The target was a type II toxin-antitoxin system RelE/ParE family toxin from Verrucomicrobiota.

Target sequence: MKSKPVVALPEVEADLRAAMAHYASWRPDGAEQLLAKYDETVGWIEWNPDAFPRKHGSIQRAILKQSYYLVYFRQETQRSVVLAVLDGRRDPQEIQGLLKARR

Starting nanobody, numbered sequentially along the chain: QVQLVESGGGLVQAGGSLRLSCAASGSLANFRLMGWYRQAPGKERELVAAIMRSGSTRYADSVKGRFTISRDNAKNTVYLQMNSLKPEDTAVYYCNFRPKGGGLRLRPSEEYWGKGTPVTVSS

Here is the predicted structure of the unmutated complex.
């Protein structure tokens, strides 16, 4: 069993900026906290991507600890690709459509 | 930019204990995760244990309750305490260091590996 490096689609930068802005509106260090949660979650995806459940076909989902935000990724042979970082409270069909477009 | 040196391996009887050390030379400022892997003869390298910058830890199922990963930031060292060793734990143990990804854009991070320290558990 081997770890895989993690990369992200360009669209994930906008996802992260939106999530960071949301958290910053609640507390002064919210943006830093969101990014730290994301960084840790990516680390666990790198370490063992198979530990995360599939939620949309082959697309897997990780929860950002103590938040409503979800990291969606797919595995490739040599890497994992983060497709989206989304508020999990969004309309499930909207999330599914977005993931289909980014797949 | 980071070199990892493992130590503490050797020959031990089943039921015994060993403590592996992984000393890092170089900067750990961008540390995300450090961990241990092992490779037995004829097998693929497998996950053993990992520790995050936050202090969070995870373990392979085969070692849970027997192995403990820890770190000493003052010494730039990560430890693997291995108790209740079994012949199945015989392998070369490798230390691994993964830096943080660059900002908001994730790129493949460079992994750093030690040269390994052999552990033999005799029955």
């Amino acid at each position: 069993m081997k770890s895989k490096p993690v990369v992200a689609l360009p669209e994930v930068e906008a996802d992260l900026r939106a999530a960071m802005a949301h958290y910053a509106s609640w507390r002064p260090d919210g943006a830093e906290q969101l990014l730290a949660k994301y960084d840790e979650t990516v680390g666990w995806i790198e370490w063992n991507p198979d530990a995360f459940p599939r939620k949309h076909g082959s697309i897997q989902r990780a929860i950002l600890k103590q938040s409503y935000y979800l990291v969606y990724f797919r595995q490739e042979t040599q890497r994992s690709v983060v497709l989206a970082v989304l508020d999990g409270r969004r309309d499930p069909q909207e999330i599914q459509g977005l993931l289909k477009a980014r797949r | 930019q980071v070199q990892l040196v493992e130590s503490g391996g050797g020959l031990v009887q089943a039921g015994g204990s060993l403590r592996l050390s992984c000393a890092a030379s170089g900067s750990l400022a961008n540390f995300r995760l450090m961990g241990w892997y092992r490779q037995a003869p004829g097998k693929e390298r497998e996950l053993v244990a990992a520790i995050m910058r936050s202090g969070s830890t995870r373990y392979a199922d085969s070692v849970k309750g027997r192995f403990t990963i820890s770190r000493d930031n003052a010494k730039n060292t990560v430890y693997l305490q291995m108790n209740s060793l079994k012949p199945e734990d015989t392998a070369v143990y490798y230390c691994n260091f993964r830096p943080k990804g660059g900002g908001l854009r994730l790129r493949p991070s460079e992994e750093y590996w030690g040269k390994g320290t052999p552990v033999t558990v005799s029955s």

All structures and binding outcomes here came from computational prediction, and none was measured.

## Variant 1: positions 50, 58 and 106

Following the replacements A to K at position 50, R to T at 58 and L to G at 106, predicted binding was greatly reduced from that of the starting design. No reliable complex emerged. Binder A50 and R58 had rested on target W44 and W47, and binder L106 on target V7, A8, Y38 and V42. Lysine may have crowded the tryptophans, and glycine removed a hydrophobic anchor, but the effects could not be separated.

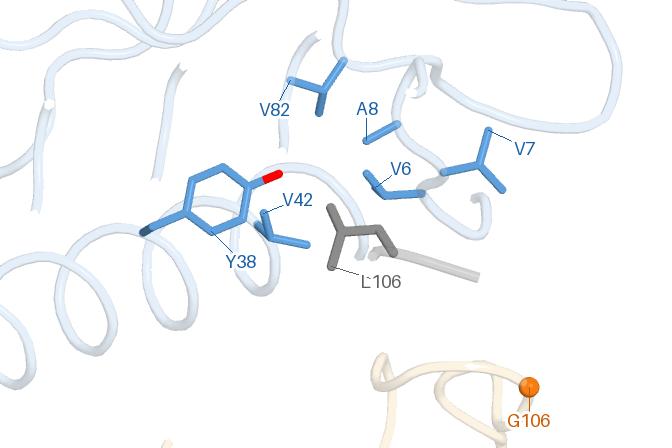
L to G at 106, overlaid on the earlier pose near target V7, A8, Y38 and V42, with the old side chain gray, the new one orange and target residues blue. Each close-up shows one of several predicted models, with close polar atoms joined by dashes; only those that persist from model to model count as bonds in the text.

## Variant 2: positions 52 and 107

Compared with the current lead, still the starting design, the binder carrying M to L at position 52 and R to E at 107 showed essentially no change in predicted affinity. Leucine covered target E40, G43 and W44 just as methionine had, consistent with their similar size and hydrophobicity. Binder R107 had only grazed target V6 and V7, so glutamate's lack of contact gave up little. Neither replacement was kept.

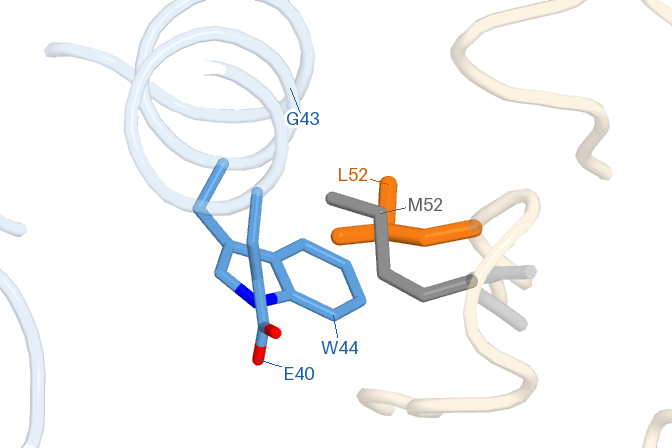
M to L at 52, with target E40, G43 and W44.

## Variant 3: positions 58 and 104

With R to T at position 58 and L to D at 104, recognition of the target was predicted to deteriorate. Binder T58 still reached both target tryptophans. Binder L104, however, had lain against target E13, L16, R17, M20 and L35, and aspartate held none of these contacts. A short, charged side chain probably suited that largely hydrophobic patch poorly. The starting design remained the current lead.

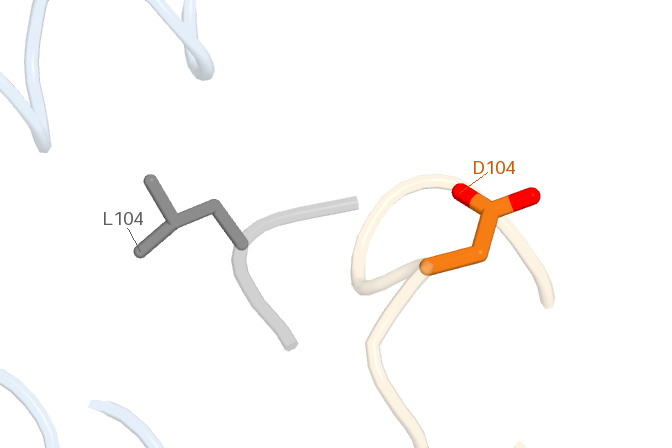
L to D at 104, with the old binder overlaid on the new pose and no target residue close enough to draw.

## Variant 4: positions 52, 99 and 103

After M to L at position 52, P to E at 99 and G to T at 103, predicted binding was enhanced. Binder L52 again preserved methionine's contacts, and position 99 had no lasting contact before or after. Binder T103 brushed target L16 and Y38, which glycine had not. Binder R98 also gained packing against target K4 and P5, while L104 lost target R17. No single replacement could be credited, and all three entered the new lead.

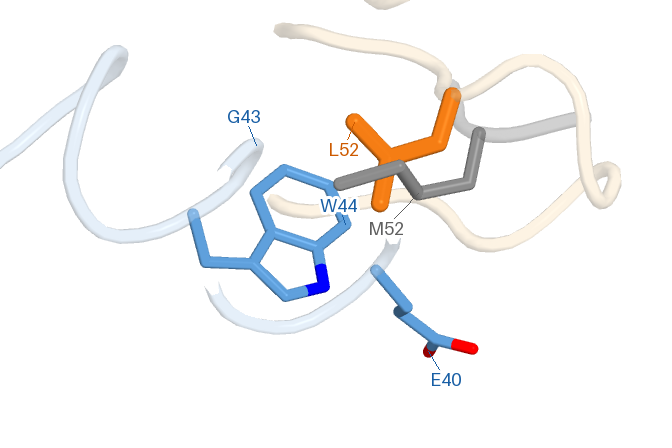
M to L at 52, beside target E40, G43 and W44.

## Variant 5: positions 28 and 107

Relative to the current lead, the binder carrying L to I at position 28 and R to E at 107 showed a gain in predicted affinity. Binder residue 28 made no persistent contact in either form, and residue 107 skimmed target V6 and V7 with either charge. The contacts did not explain the gain, and the same replacement at 107 had been part of the neutral variant 2. Both replacements were carried forward.

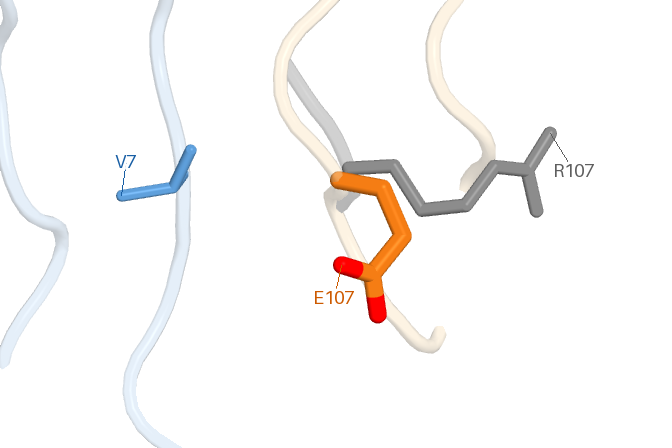
R to E at 107, with target V7.

## Variant 6: positions 108 and 111

Once P to A at position 108 and E to D at 111 were made, recognition was predicted to improve. Binder P108 had packed against target V7, whereas alanine only brushed P5 and V7. Binder D111 kept a faint contact with target S3 but not K2. These lighter contacts offered no clear explanation, though removing proline may have let the CDR3 loop settle differently. This variant became the current lead.

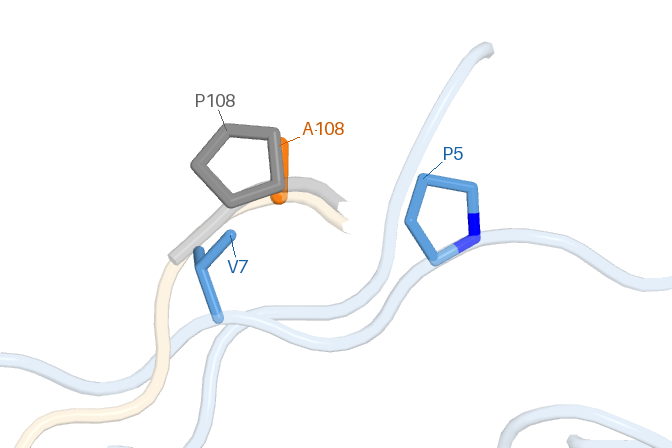
P to A at 108, with target P5 and V7.

## Variant 7: positions 32, 96 and 105

Following R to T at position 32, N to Y at 96 and R to S at 105, predicted binding was sharply reduced. Binder R32 had formed salt bridges with target D39 and E46 and packed on V42 and G43, all of which threonine lost. Binder S105 exchanged the salt bridge to target E13 for contact with Y38 and a hydrogen bond to D39. Binder Y96 retained the hydrogen bond to target S3. Losing two arginines that faced acidic residues was the likeliest cause, and the variant was dropped.

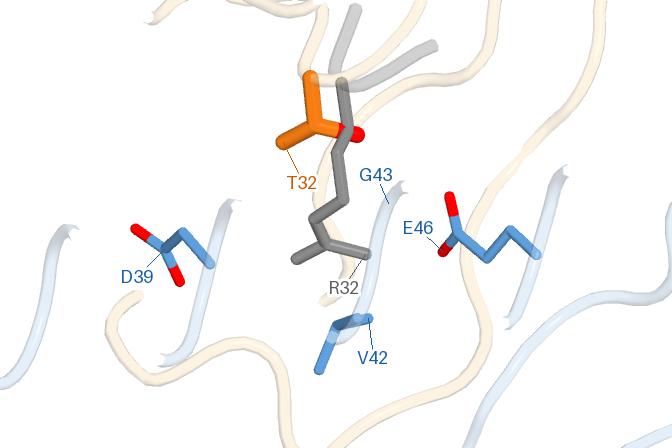
R to T at 32, with target D39, V42, G43 and E46.

## Variant 8: positions 58 and 106

Against the current lead, the binder carrying R to I at position 58 and L to M at 106 showed a large loss of predicted affinity. Binder I58 kept target W44 and added W47. Binder L106 had fitted against target V6, V7, A8 and V42, with a backbone hydrogen bond to A8, but methionine only grazed V7 and A8. This suggested that the site needed leucine's branched shape as well as its hydrophobicity, although position 58 may have contributed. The lead was unchanged.

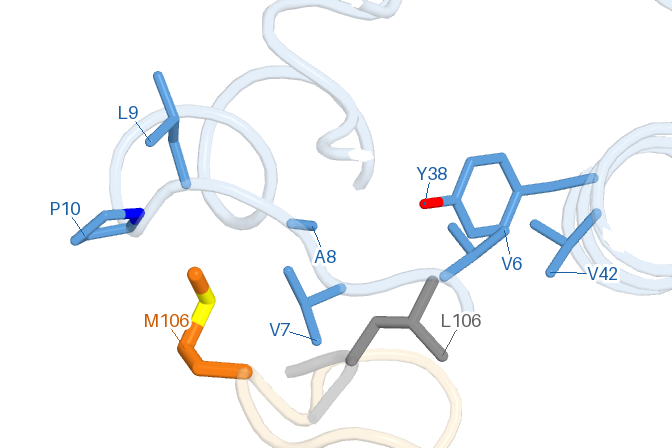
L to M at 106, with target V6, V7, A8, Y38 and V42.

## Variant 9: positions 96, 107 and 109

With N to Y at position 96, E back to R at 107 and S to I at 109, recognition was predicted to deteriorate severely. Binder Y96 still bonded to target S3, R107 barely reached target V7, and the light contact at 109 moved from target P5 and E46 to V6. Nearby, binder R105 lost its salt bridge to target E13, and L106 its backbone bond to target A8. The replacements may therefore have displaced the loop, and none was retained.

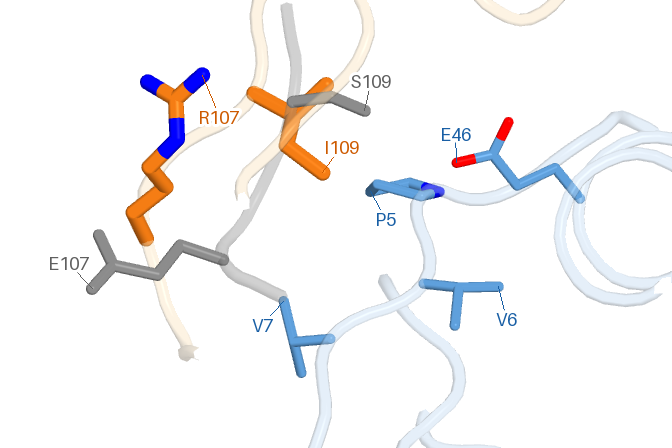
S to I at 109 and E to R at 107, with target P5, V6, V7 and E46.

## Variant 10: positions 32, 53 and 58

After R to F at position 32, R to V at 53 and R to K at 58, predicted binding was reduced. Binder F32 lay against target D39 and G43 but could not form arginine's two salt bridges, a plausible source of the loss. Binder position 53 stayed off the target, and K58 touched both target tryptophans. CDR3 also rearranged its contacts, with R105 giving up the bridge to target E13. The current lead stood.

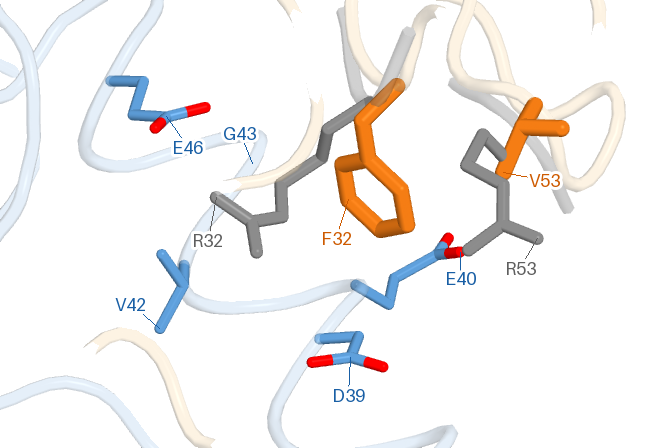
R to F at 32 and R to V at 53, with target D39, E40, V42, G43 and E46.

## Variant 11: positions 58 and 98

Compared with the current lead, the binder carrying R to L at position 58 and R to E at 98 showed a steep loss of predicted affinity. It could not be placed on the target with confidence. Binder R58 had rested on target W44, while R98 had hydrogen-bonded to target S3, including its backbone, and packed against K4, P5 and E46. Glutamate could not donate those bonds and may have been repelled by target E46. The variant was set aside.

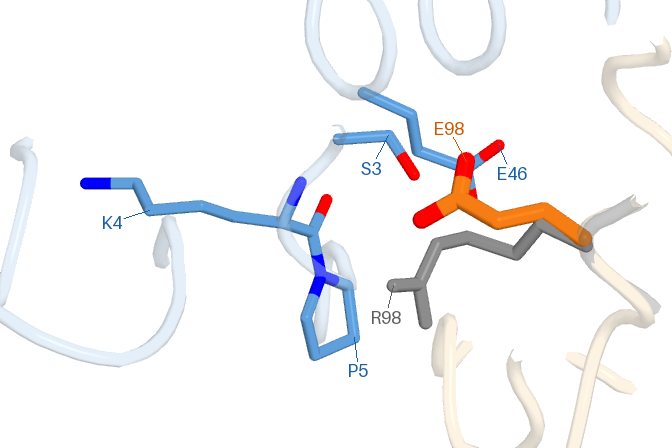
R to E at 98, overlaid on the earlier pose, with target S3, K4, P5 and E46.

## Variant 12: positions 33, 52 and 58

Once L to F at position 33, L to T at 52 and R to Y at 58 were made, recognition was predicted to deteriorate greatly. Again, no dependable pose was found. Binder L33 had contacted target E46 and W47, L52 target E40, G43 and W44, and R58 target W44. Two new aromatic rings and a smaller polar side chain may have spoiled the fit against this helix. Nothing was carried forward.

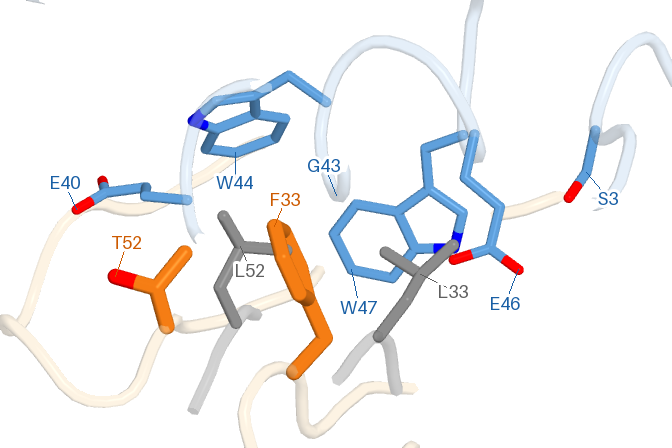
L to F at 33 and L to T at 52, with target E40, G43, W44, E46 and W47.

## Variant 13: positions 53 and 106

Following R to K at position 53 and L to W at 106, predicted binding was reduced. Binder position 53 remained out of contact. Binder W106 kept target V7 but left A8 and V42 for L9, R79 and V81, probably because it was too bulky for leucine's site. The salt bridges from binder K100 to target D39 and from binder R105 to target E13 also disappeared. The lead was retained.

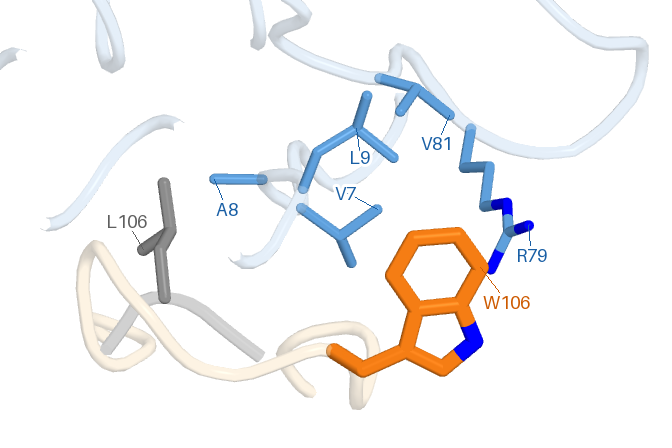
L to W at 106, with the old binder overlaid on the new pose, beside target V7, A8, L9, R79 and V81.

## Variant 14: positions 52 and 58

Relative to the current lead, the binder carrying L to N at position 52 and R to M at 58 showed a large loss of predicted affinity. Both new side chains touched target W44, but asparagine lost leucine's contacts with target E40 and G43. Target glycine left the helix surface exposed there, and a polar amide probably covered it less well than leucine or methionine. Position 58 could also have mattered, and neither replacement was kept.

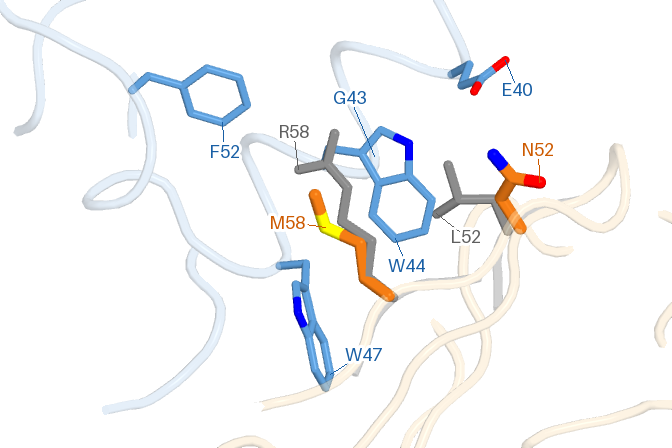
L to N at 52 and R to M at 58, with target E40, G43, W44 and W47.

## Variant 15: positions 98, 103 and 109

With R to I at position 98, T to V at 103 and S to G at 109, recognition was predicted to deteriorate sharply. Binder I98 kept only target E46, losing the hydrogen bonds to S3 and the packing on K4 and P5. Binder V103 lacked threonine's contact with target L35, and G109 merely grazed target P5. The weakened hold on the target's N-terminal segment seemed the most likely cause. The variant was discarded.

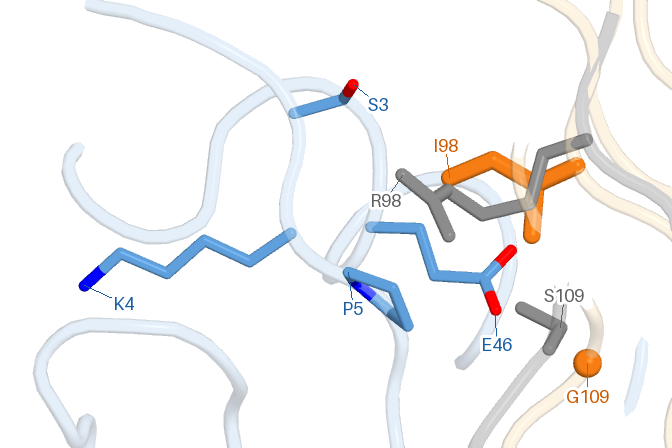
R to I at 98 and S to G at 109, with target S3, K4, P5 and E46.

## Variant 16: positions 98 and 100

After R to K at position 98 and K to R at 100, predicted binding was greatly reduced. Binder R100 preserved the salt bridge to target D39. Binder K98 kept one hydrogen bond to target S3 and contact with E46, but lost the S3 backbone, K4 and P5. Binder R32 also lost its bridge to target E46. Positive charge alone appeared insufficient at 98, where arginine's broad guanidinium group could donate several bonds. The lead stayed as it was.

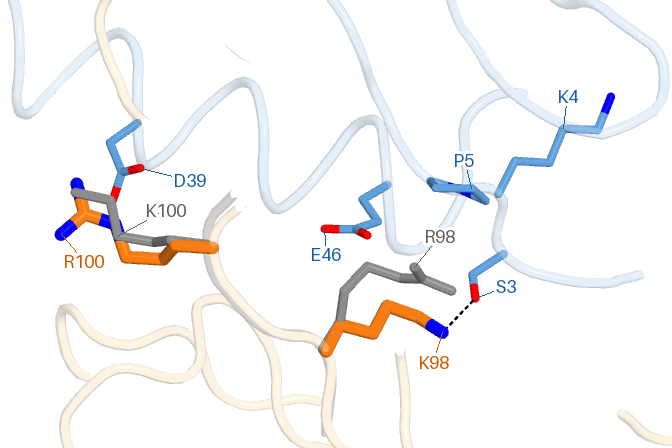
R to K at 98 and K to R at 100, with target S3, K4, P5, D39 and E46.

## Variant 17: positions 58 and 105

Against the current lead, the binder carrying R to M at position 58 and R to F at 105 showed a large loss of predicted affinity. Binder M58 touched target W44 and W47. Binder F105 abandoned target E13 for L35, Y38 and D39, and this new packing apparently did not compensate for the lost salt bridge. Two binder hydrogen bonds to target S3 also vanished, although Y37 gained one. The variant was not adopted.

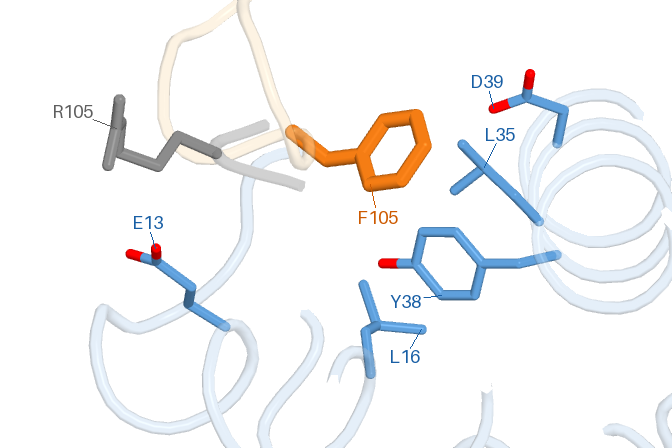
R to F at 105, with target E13, L16, L35, Y38 and D39.

## The best design and what the target favored

The best design was variant 6, with a confidently modelled interface and predicted binding far better than at the start. It carried L to I at 28, M to L at 52, P to E at 99, G to T at 103, R to E at 107, P to A at 108 and E to D at 111.

Final sequence: QVQLVESGGGLVQAGGSLRLSCAASGSIANFRLMGWYRQAPGKERELVAAILRSGSTRYADSVKGRFTISRDNAKNTVYLQMNSLKPEDTAVYYCNFREKGGTLRLEASEDYWGKGTPVTVSS

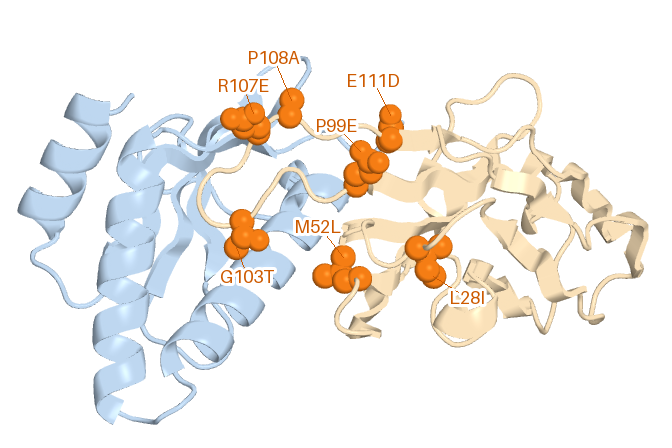
The final complex, with the target pale blue, the binder pale orange and side chains that differ from the start as orange spheres.

Every variant combined replacements, so preferences at single positions remained inferences. The predictions favored basic binder residues facing the target's acids: R32 at D39 and E46, K100 at D39, and R105 at E13. They also favored arginine at binder position 98, which held the target's N-terminal segment alongside binder Y37, R45 and N96.

For packing, they favored leucine at binder position 106 against target V6, V7, A8 and V42, and at 104 against target E13 and L16. Along the target helix bearing W44 and W47, they favored binder L33, A50, leucine or methionine at 52, and R58. Every variant that replaced R58 fared worse, even when its tryptophan contact survived.

The predictions argued against removing the interface arginines, putting polar residues at 52 or 104, enlarging 33 or 50, or reshaping 106. The gains came from a conservative replacement at 52 and changes at the interface's margins, mostly in CDR3, that left these anchors in place.